# Recognition of an M23 peptidase domain by a minibinder

The binder in this study covered a patch of strands and adjoining loops on a peptidase M23 domain-containing protein from Micromonosporaceae. The surface mixed aromatic and aliphatic side chains with several arginines, and the 67-residue minibinder met it with its own strands, a loop and its second helix.

Target sequence: MVLWLAALIAALLPVAPPHPGAGTTSVPVAASARRLGGAVPAQEPLGPAGGFRWPLDGTPPVLRRFDPPPQPWLPGHRGVDLGAAPGVPVRASGAGTVVFAGRVAGRGVVSVGHAGGLRTTYEPVEAVGTLSAGDPVVAGEQIGALAAGHPGCPAAACLHWGLRRGEQYLDPLLLLGLGRVRLLPLHR

Starting binder sequence: MKGVEIKIYSEEDLEELKLLKEKNIILAISFSNEALFLKYADKLVEIMESLGFETSFDQFEFIFRKN

Computed backbone of the complex, before any changes:
């Protein structure tokens, strides 16, 4: 119930390394996460320095970018579409708590809550059978398998990966320091 | 074509959609919270398709179109 304090208490005794020798196999989990986030921009990241990752293994192609509609009923895209094969593991982009895992309107959806009021969404996903609302997850933990059938997908399957803060949709690539930098236009 | 944004706060709001007769309209419909979304999203789609709307969605936003 006291998640932060429990984590701090566990950190008083470092995880026992598997090899006391000169081997590098005793890399702490935090160091592994840092290795993944090497290109984080100098702006305030949405989580701890590089605490977020791709929700698919490797570097998936971005097949459709974040393009929020100017009015709610107009064409747009409230997340990004990442290309992959159907059946590949889908992983939590960051540490948090499962908000929802289930089928809605003919598709599997997983949503995870994170620090700072952030919410990520993954669809279409066949959730891991034991995943339930309220479950804690760590970054990189498998939350399901990618399903085929995402509308408009030019690949064998696409993962729609979304980011919200409250009711506001945000570009999930910002979590990785890959969001588009937009220079302000000159004043007219 | 007319665009309208609707937010569902209750099952009663959902039932009111059954009275819709409009054509040449695009509706962006969402729920006021996730508990309503989890409980009623499938019913929303069923109602709107029974009225002749084509359904699409973008995360938690449902887009219904009827010419």
């Amino acid at each position: 119930m006291v998640l932060w304090l429990a984590a701090l208490i566990a950190a008083l005794l470092p995880v026992a390394p598997p090899h006391p020798g000169a081997g590098t196999t005793s890399v702490p989990v935090a160091a592994s996460a840092r290795r993944l986030g090497g290109a984080v921009p100098a702006q305030e990241p949405l989580g701890p320095a590089g605490g977020f990752r791709w929700p698919l293994d490797g570097t998936p192609p971005v097949l459709r970018r974040f393009d929020p509609p100017p009015q709610p009923w107009l064409p747009g895209h409230r997340g990004v579409d990442l290309g992959a094969a159907p059946g590949v593991p889908v992983r939590a982009s960051g540490a948090g708590t499962v908000v929802f895992a289930g089928r809605v309107a003919g598709r599997g959806v997983v949503s995870v809550g994170h620090a700072g009021g952030l919410r990520t969404t993954y669809e279409p996903v066949e959730a891991v059978g034991t995943l339930s609302a309220g479950d804690p997850v760590v970054a990189g933990e498998q939350i399901g398998a990618l399903a085929a059938g995402h509308p408009g997908c030019p690949a064998a399957a696409c993962l729609h990966w979304g980011l919200r803060r409250g009711e506001q949709y945000l570009d999930p690539l910002l979590l990785l320091g890959l969001g588009r930098v937009r220079l302000l236009p000159l004043h007219r | 074509m007319k665009g309208v944004e609707i937010k569902i706060y209750s099952e009663e709001d959902l039932e009111e959609l059954k009275l819709l007769k409009e054509k040449n309209i695009i509706l962006a419909i969402s729920f006021s919270n996730e508990a309503l979304f989890l409980k009623y999203a499938d019913k929303l789609v069923e109602i709107m398709e029974s009225l002749g709307f084509e359904t699409s969605f973008d995360q938690f936003e449902f887009i219904f179109r009827k010419n």

All structures, and all judgments of whether binding rose, fell or held, came from computation rather than measurement. Each step made substitutions in the current lead, the best binder so far, beginning with the starting design.

## Step 1: E5I and F57D

With E5I and F57D in place, the binder was predicted to fall far below the current lead. E5, in its first strand, had rested against target P72 and W73, and F57, in its third, against target R107. The variant could not be placed reliably on the target, so neither substitution could be singled out.

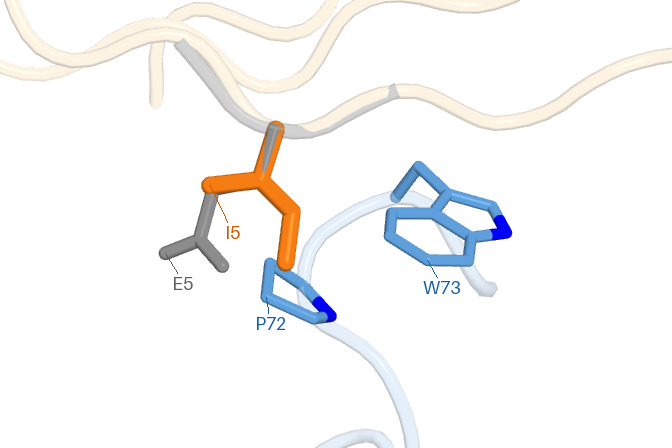
E5I beside target P72 and W73, with the old side chain gray, the new one orange and target residues blue. The close-ups each come from a single predicted structure, whose polar contacts are dashed; the text follows the consensus of the predictions, so the two can differ.

## Step 2: E5L and F60P

The E5L and F60P pair greatly reduced predicted affinity, and no dependable complex emerged. Besides changing the side chain next to target P72 and W73, it removed the loop phenylalanine that lay against target R164. Proline also restricts the backbone, which may have distorted that loop.

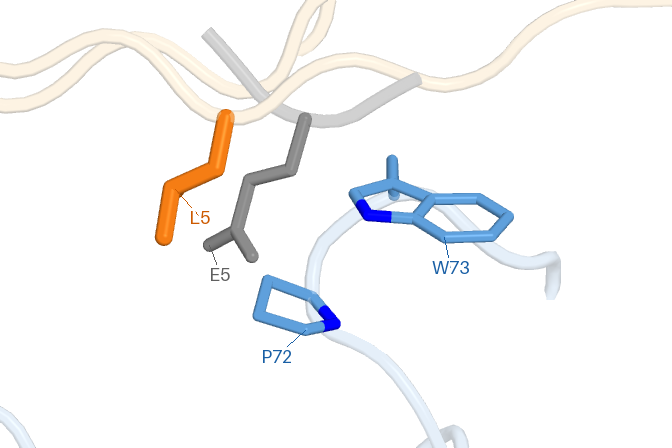
E5L beside target P72 and W73.

## Step 3: L38P and F57Y

The variant with L38P and F57Y was predicted to associate less readily than the current lead. In the second helix, P38 kept the leucine's contact with target F100, while Y57 reached target V104 and E123 as well as R107. However, binder Q59 lost its hydrogen bond to the target R78 backbone, and binder F60 moved from R164 to V109 and S111. A helix disturbed by proline was one possible cause.

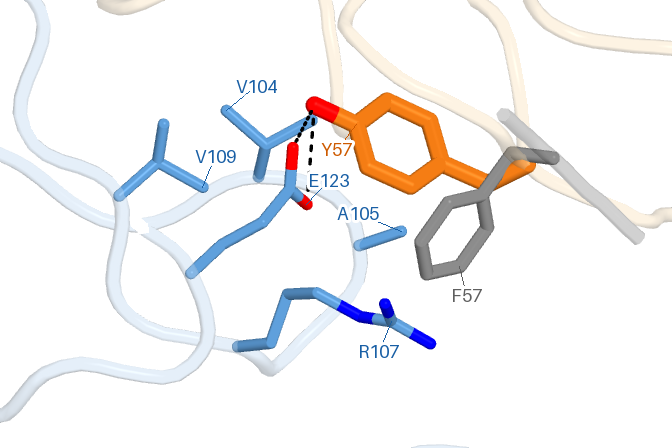
F57Y among target V104, R107 and E123.

## Step 4: F60L and E61R

Carrying F60L and E61R, the binder was expected to bind worse than the current lead. L60 left target R164 for T121 and a backbone hydrogen bond with E123. In the fourth strand, E61 had lain against target R78 and Y169, whereas R61 brought a positive charge close to R78. The binder shifted and its D58 lost hold of R78, consistent with repulsion between the arginines.

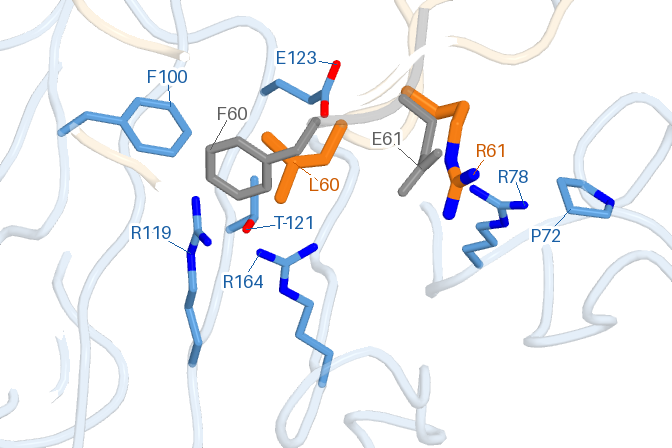
F60L and E61R with target R78, T121, E123 and R164.

## Step 5: Y9H and E34D

When the binder took on Y9H and E34D, the predicted result was an improvement in binding. Loop position 9 had no lasting contact with the target before or after. In the second helix, the shorter D34 preserved the glutamate's salt bridge to target R119. The contacts did not explain the gain, and both substitutions were carried forward.

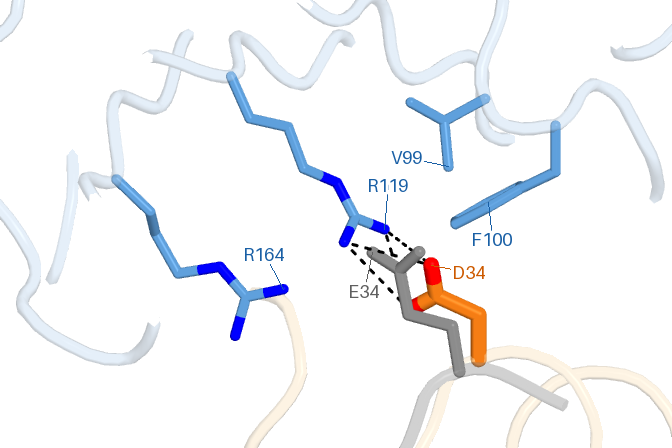
E34D near target R119 and R164.

## Step 6: F57Y and D58I

With F57Y and D58I in place, the binder greatly underperformed the current lead in the prediction, and its position became uncertain. Next to F57 in the third strand, D58 had touched target H77 and held R78 through both a salt bridge and a hydrogen bond to its backbone. Isoleucine can supply neither polar interaction, making it the likelier cause, although Y57 could have contributed.

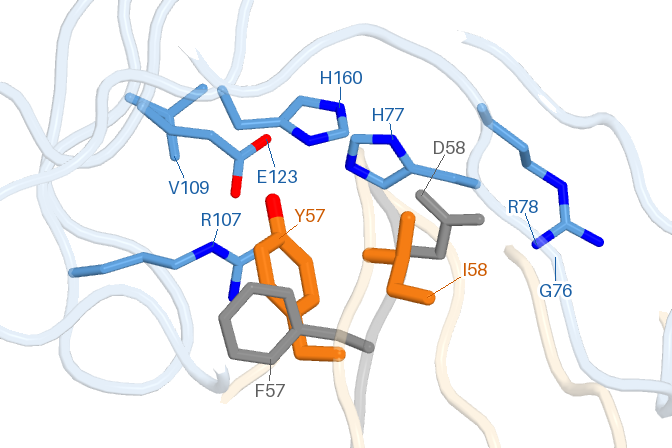
F57Y and D58I near target H77, R78 and R107.

## Step 7: D42F and F62M

Together, D42F and F62M sharply reduced predicted affinity. Binder D42, in the second helix, had hydrogen-bonded to the backbone of target A105, which F62 grazed from the fourth strand. A phenyl ring at position 42 could not replace that bond, but the model gave no trustworthy arrangement from which to separate the effects.

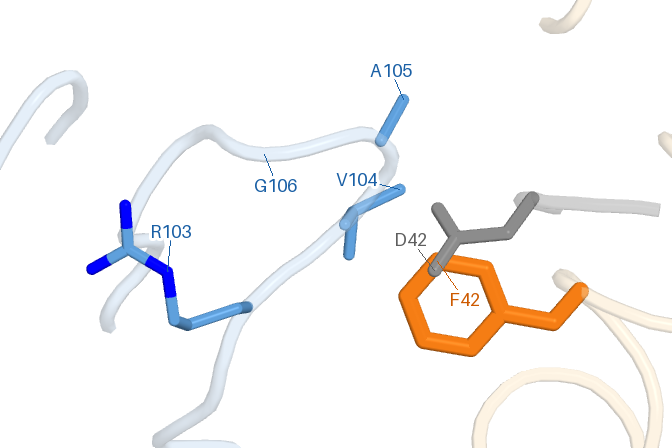
D42F beside target V104 and A105.

## Step 8: D34N

The D34N variant was predicted to associate far less readily than the current lead. Asparagine touched target V99 and hydrogen-bonded to R119, but the salt bridge was gone. The binder shifted, separating its D42 from target A105 and its F57 from R107. Because asparagine is nearly the same size as aspartate, the result suggested that negative charge here helped fix the whole orientation.

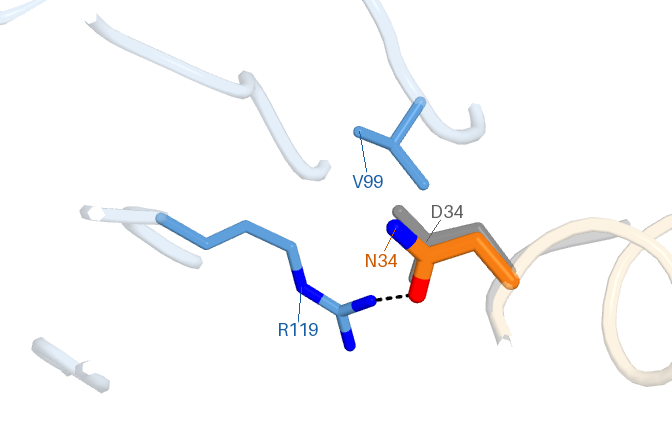
D34N with target V99 and R119.

## Step 9: L20I and L38Y

Carrying L20I and L38Y, the binder was expected to bind better than the current lead. Loop position 20 stayed clear of the target. Y38 retained the contact with target F100 and added a hydrogen bond to S111, while binder D34 gained a salt bridge to R164. A ring tipped with a hydroxyl plausibly suited this partly greasy, partly polar spot, although I20 may have helped. This variant became the current lead.

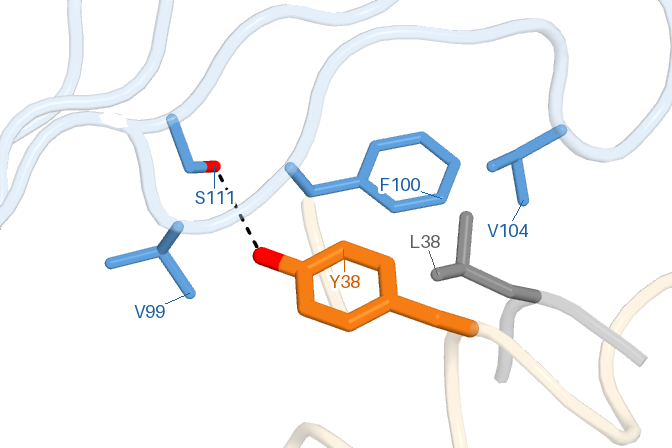
L38Y beside target F100 and S111.

## Step 10: E5L and D42Q

When the binder took on E5L and D42Q, the predicted result was a large loss of binding. L5 still met target P72 and W73 and also reached target L8, while Q42 kept the hydrogen bond to the A105 backbone. Binder Q59 lost a backbone hydrogen bond with target R107, but the contacts otherwise explained little of the decline.

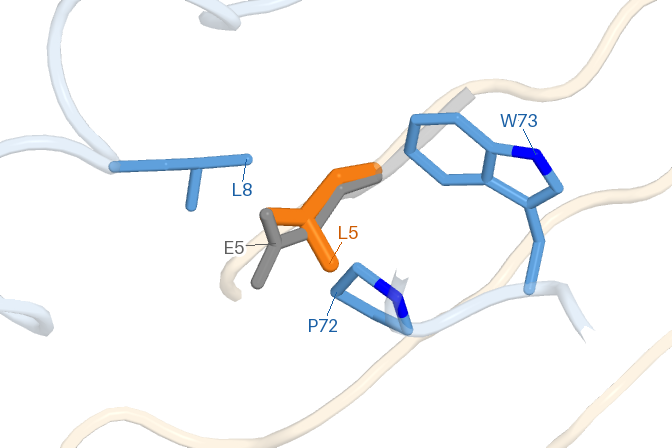
E5L with target L8, P72 and W73.

## Step 11: E5Y

With E5Y in place, the binder roughly matched the current lead in predicted binding. Tyrosine lay against target P72 and W73 as glutamate had, and binder E16 picked up contact with target M1. Position 5 apparently did not require a charge, but the ring brought no clear advantage and E5 was retained.

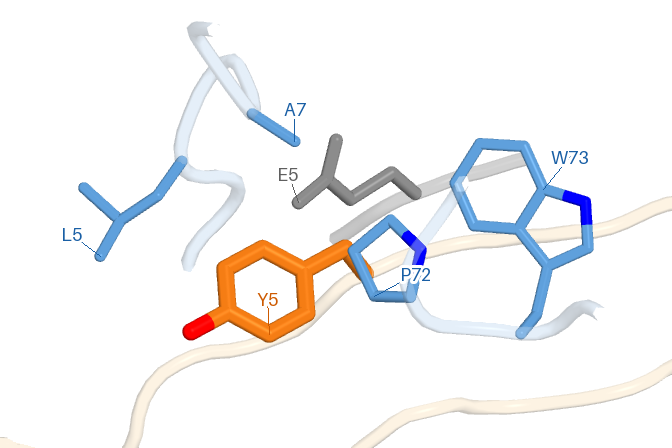
E5Y beside target P72 and W73.

## Step 12: D58S

The D58S substitution greatly reduced predicted affinity. Serine gave up the aspartate's interactions with target H77 and R78 and only brushed E123 and H160. The binder moved, and its distant D34 and Y38 lost their links to target R164 and S111, respectively. This isolated change supported an anchoring role for the carboxylate, in agreement with step 6.

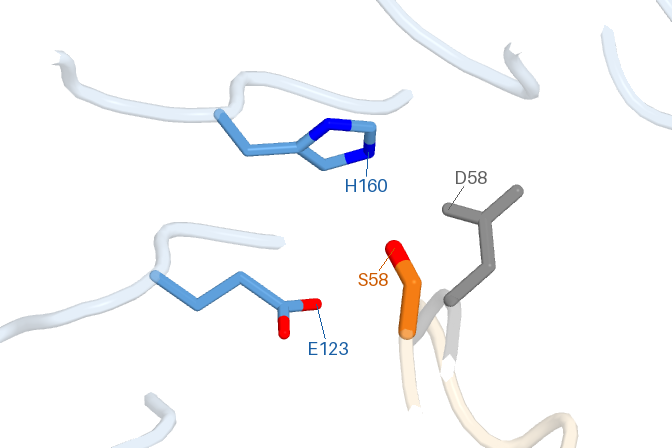
D58S near target E123 and H160.

## Step 13: D34E

The D34E variant was predicted to associate about as readily as the current lead, which kept D34. Glutamate preserved the salt bridges to target R119 and R164, although binder F60 lost contact with T121. Charge seemed to matter more than length here, so the gain in step 5 could not simply be credited to the shorter acid.

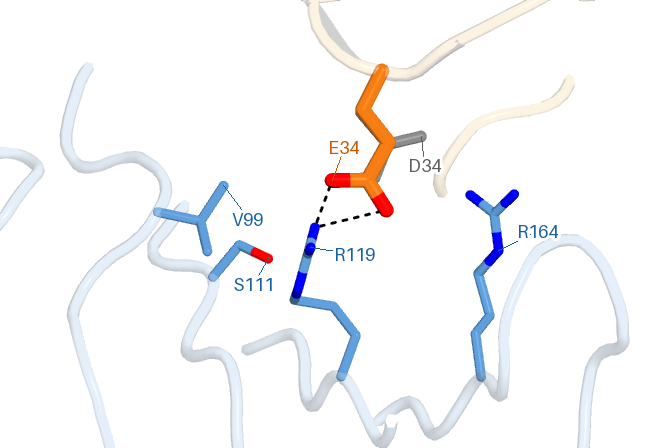
D34E with target R119 and R164.

## Step 14: E61V

Carrying E61V, the binder was expected to bind better than the current lead. Glutamate had touched target R78 and Y169 and hydrogen-bonded to the latter, whereas valine kept only the R78 contact. The contacts alone did not explain the gain. Valine favors strands and may have suited the hydrocarbon portion of the arginine, without the repulsion suspected in step 4. V61 was carried forward.

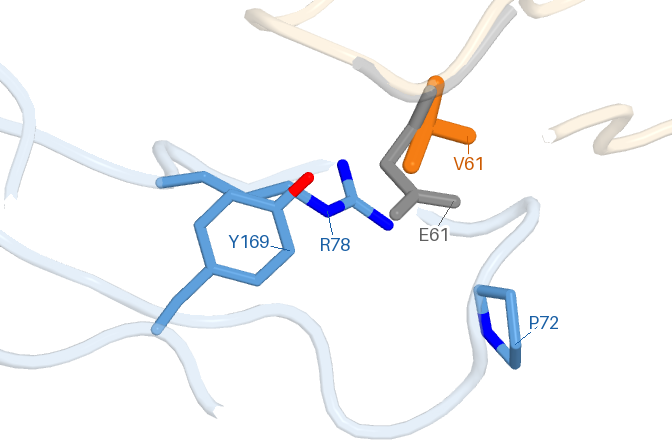
E61V beside target R78 and Y169.

## Step 15: D34E and Y38D

When the binder took on D34E and Y38D, the predicted result was a large loss of binding. E34 maintained its salt bridges, and D38 still touched target F100 but made no hydrogen bond to S111. The binder shifted, releasing its D42 from target A105. Since D34E alone had been neutral, the likelier cause was a small, charged residue replacing the ring beside hydrophobic F100.

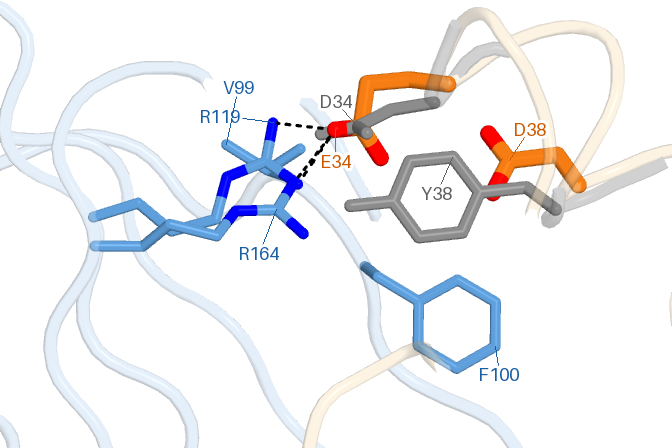
D34E and Y38D with target F100, R119 and R164.

## Step 16: K7A and Y38M

With K7A and Y38M in place, the binder was predicted to trail the current lead by a wide margin. Alanine removed the first strand's salt bridge to target E167. Methionine preserved contact with target F100 but could not reproduce the hydrogen bond to S111. The complex rearranged, and either missing polar link could have been responsible.

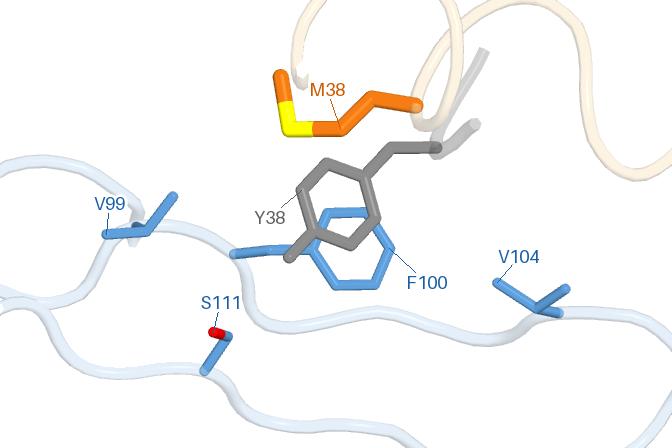
Y38M beside target F100 and S111.

## Step 17: E5L and S32R

The E5L and S32R pair strongly reduced predicted affinity. L5 remained against target P72 and W73, and loop position 32 only skimmed target E167 as either serine or arginine. These contacts did not account for the loss. Every variant containing L5 had fared poorly, but none had tested it alone.

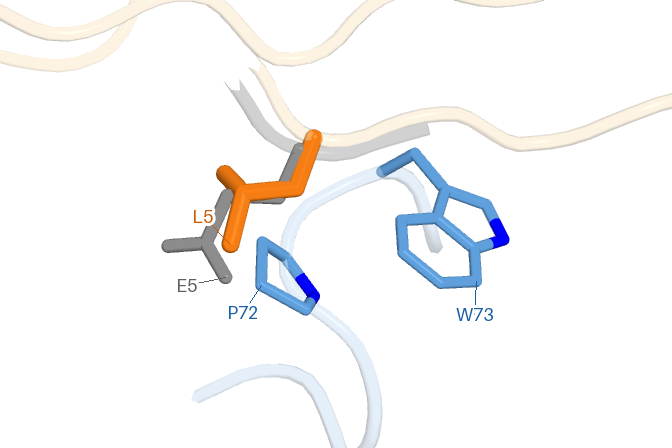
E5L against target P72 and W73.

## What the target favored

The best design came from step 14 and combined Y9H, L20I, E34D, L38Y and E61V. It was predicted to bind far better than the starting design, through a confidently modelled interface.

Final binder sequence: MKGVEIKIHSEEDLEELKLIKEKNIILAISFSNDALFYKYADKLVEIMESLGFETSFDQFVFIFRKN

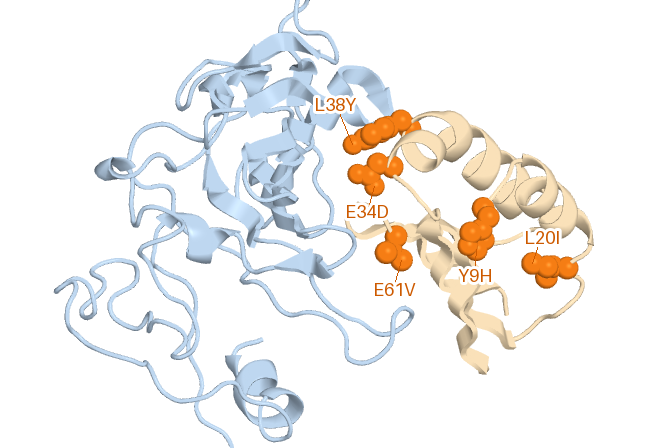
The final complex, with the target pale blue, the binder pale orange and side chains that differ from the start as orange spheres.

The predictions most clearly favored acids facing the target's arginines: aspartate at binder position 58 for R78, and aspartate or glutamate at 34 for R119 and R164. They also favored valine at 61 against target R78 and, though it was never introduced alone, tyrosine at 38 to span F100 and S111. Position 5 accepted glutamate or tyrosine beside target P72 and W73.

The remaining interface was not tested residue by residue. On the polar side, binder K7 paired with target E167, D42 bonded to the A105 backbone, and Q59 bonded to R78, R107 and H160. Hydrophobic cover came from binder I26 and A28 at target W73, F37 at V104, F57 at R107 and P151, F60 at T121, R164 and Y169, and F62 at A105.

Above all, the predictions argued against removing the charge at binder position 34 or 58. Less certainly, because they came only in pairs, they disfavored arginine at 61, proline at 38 or 60, aspartate or methionine at 38, and leucine or isoleucine at 5.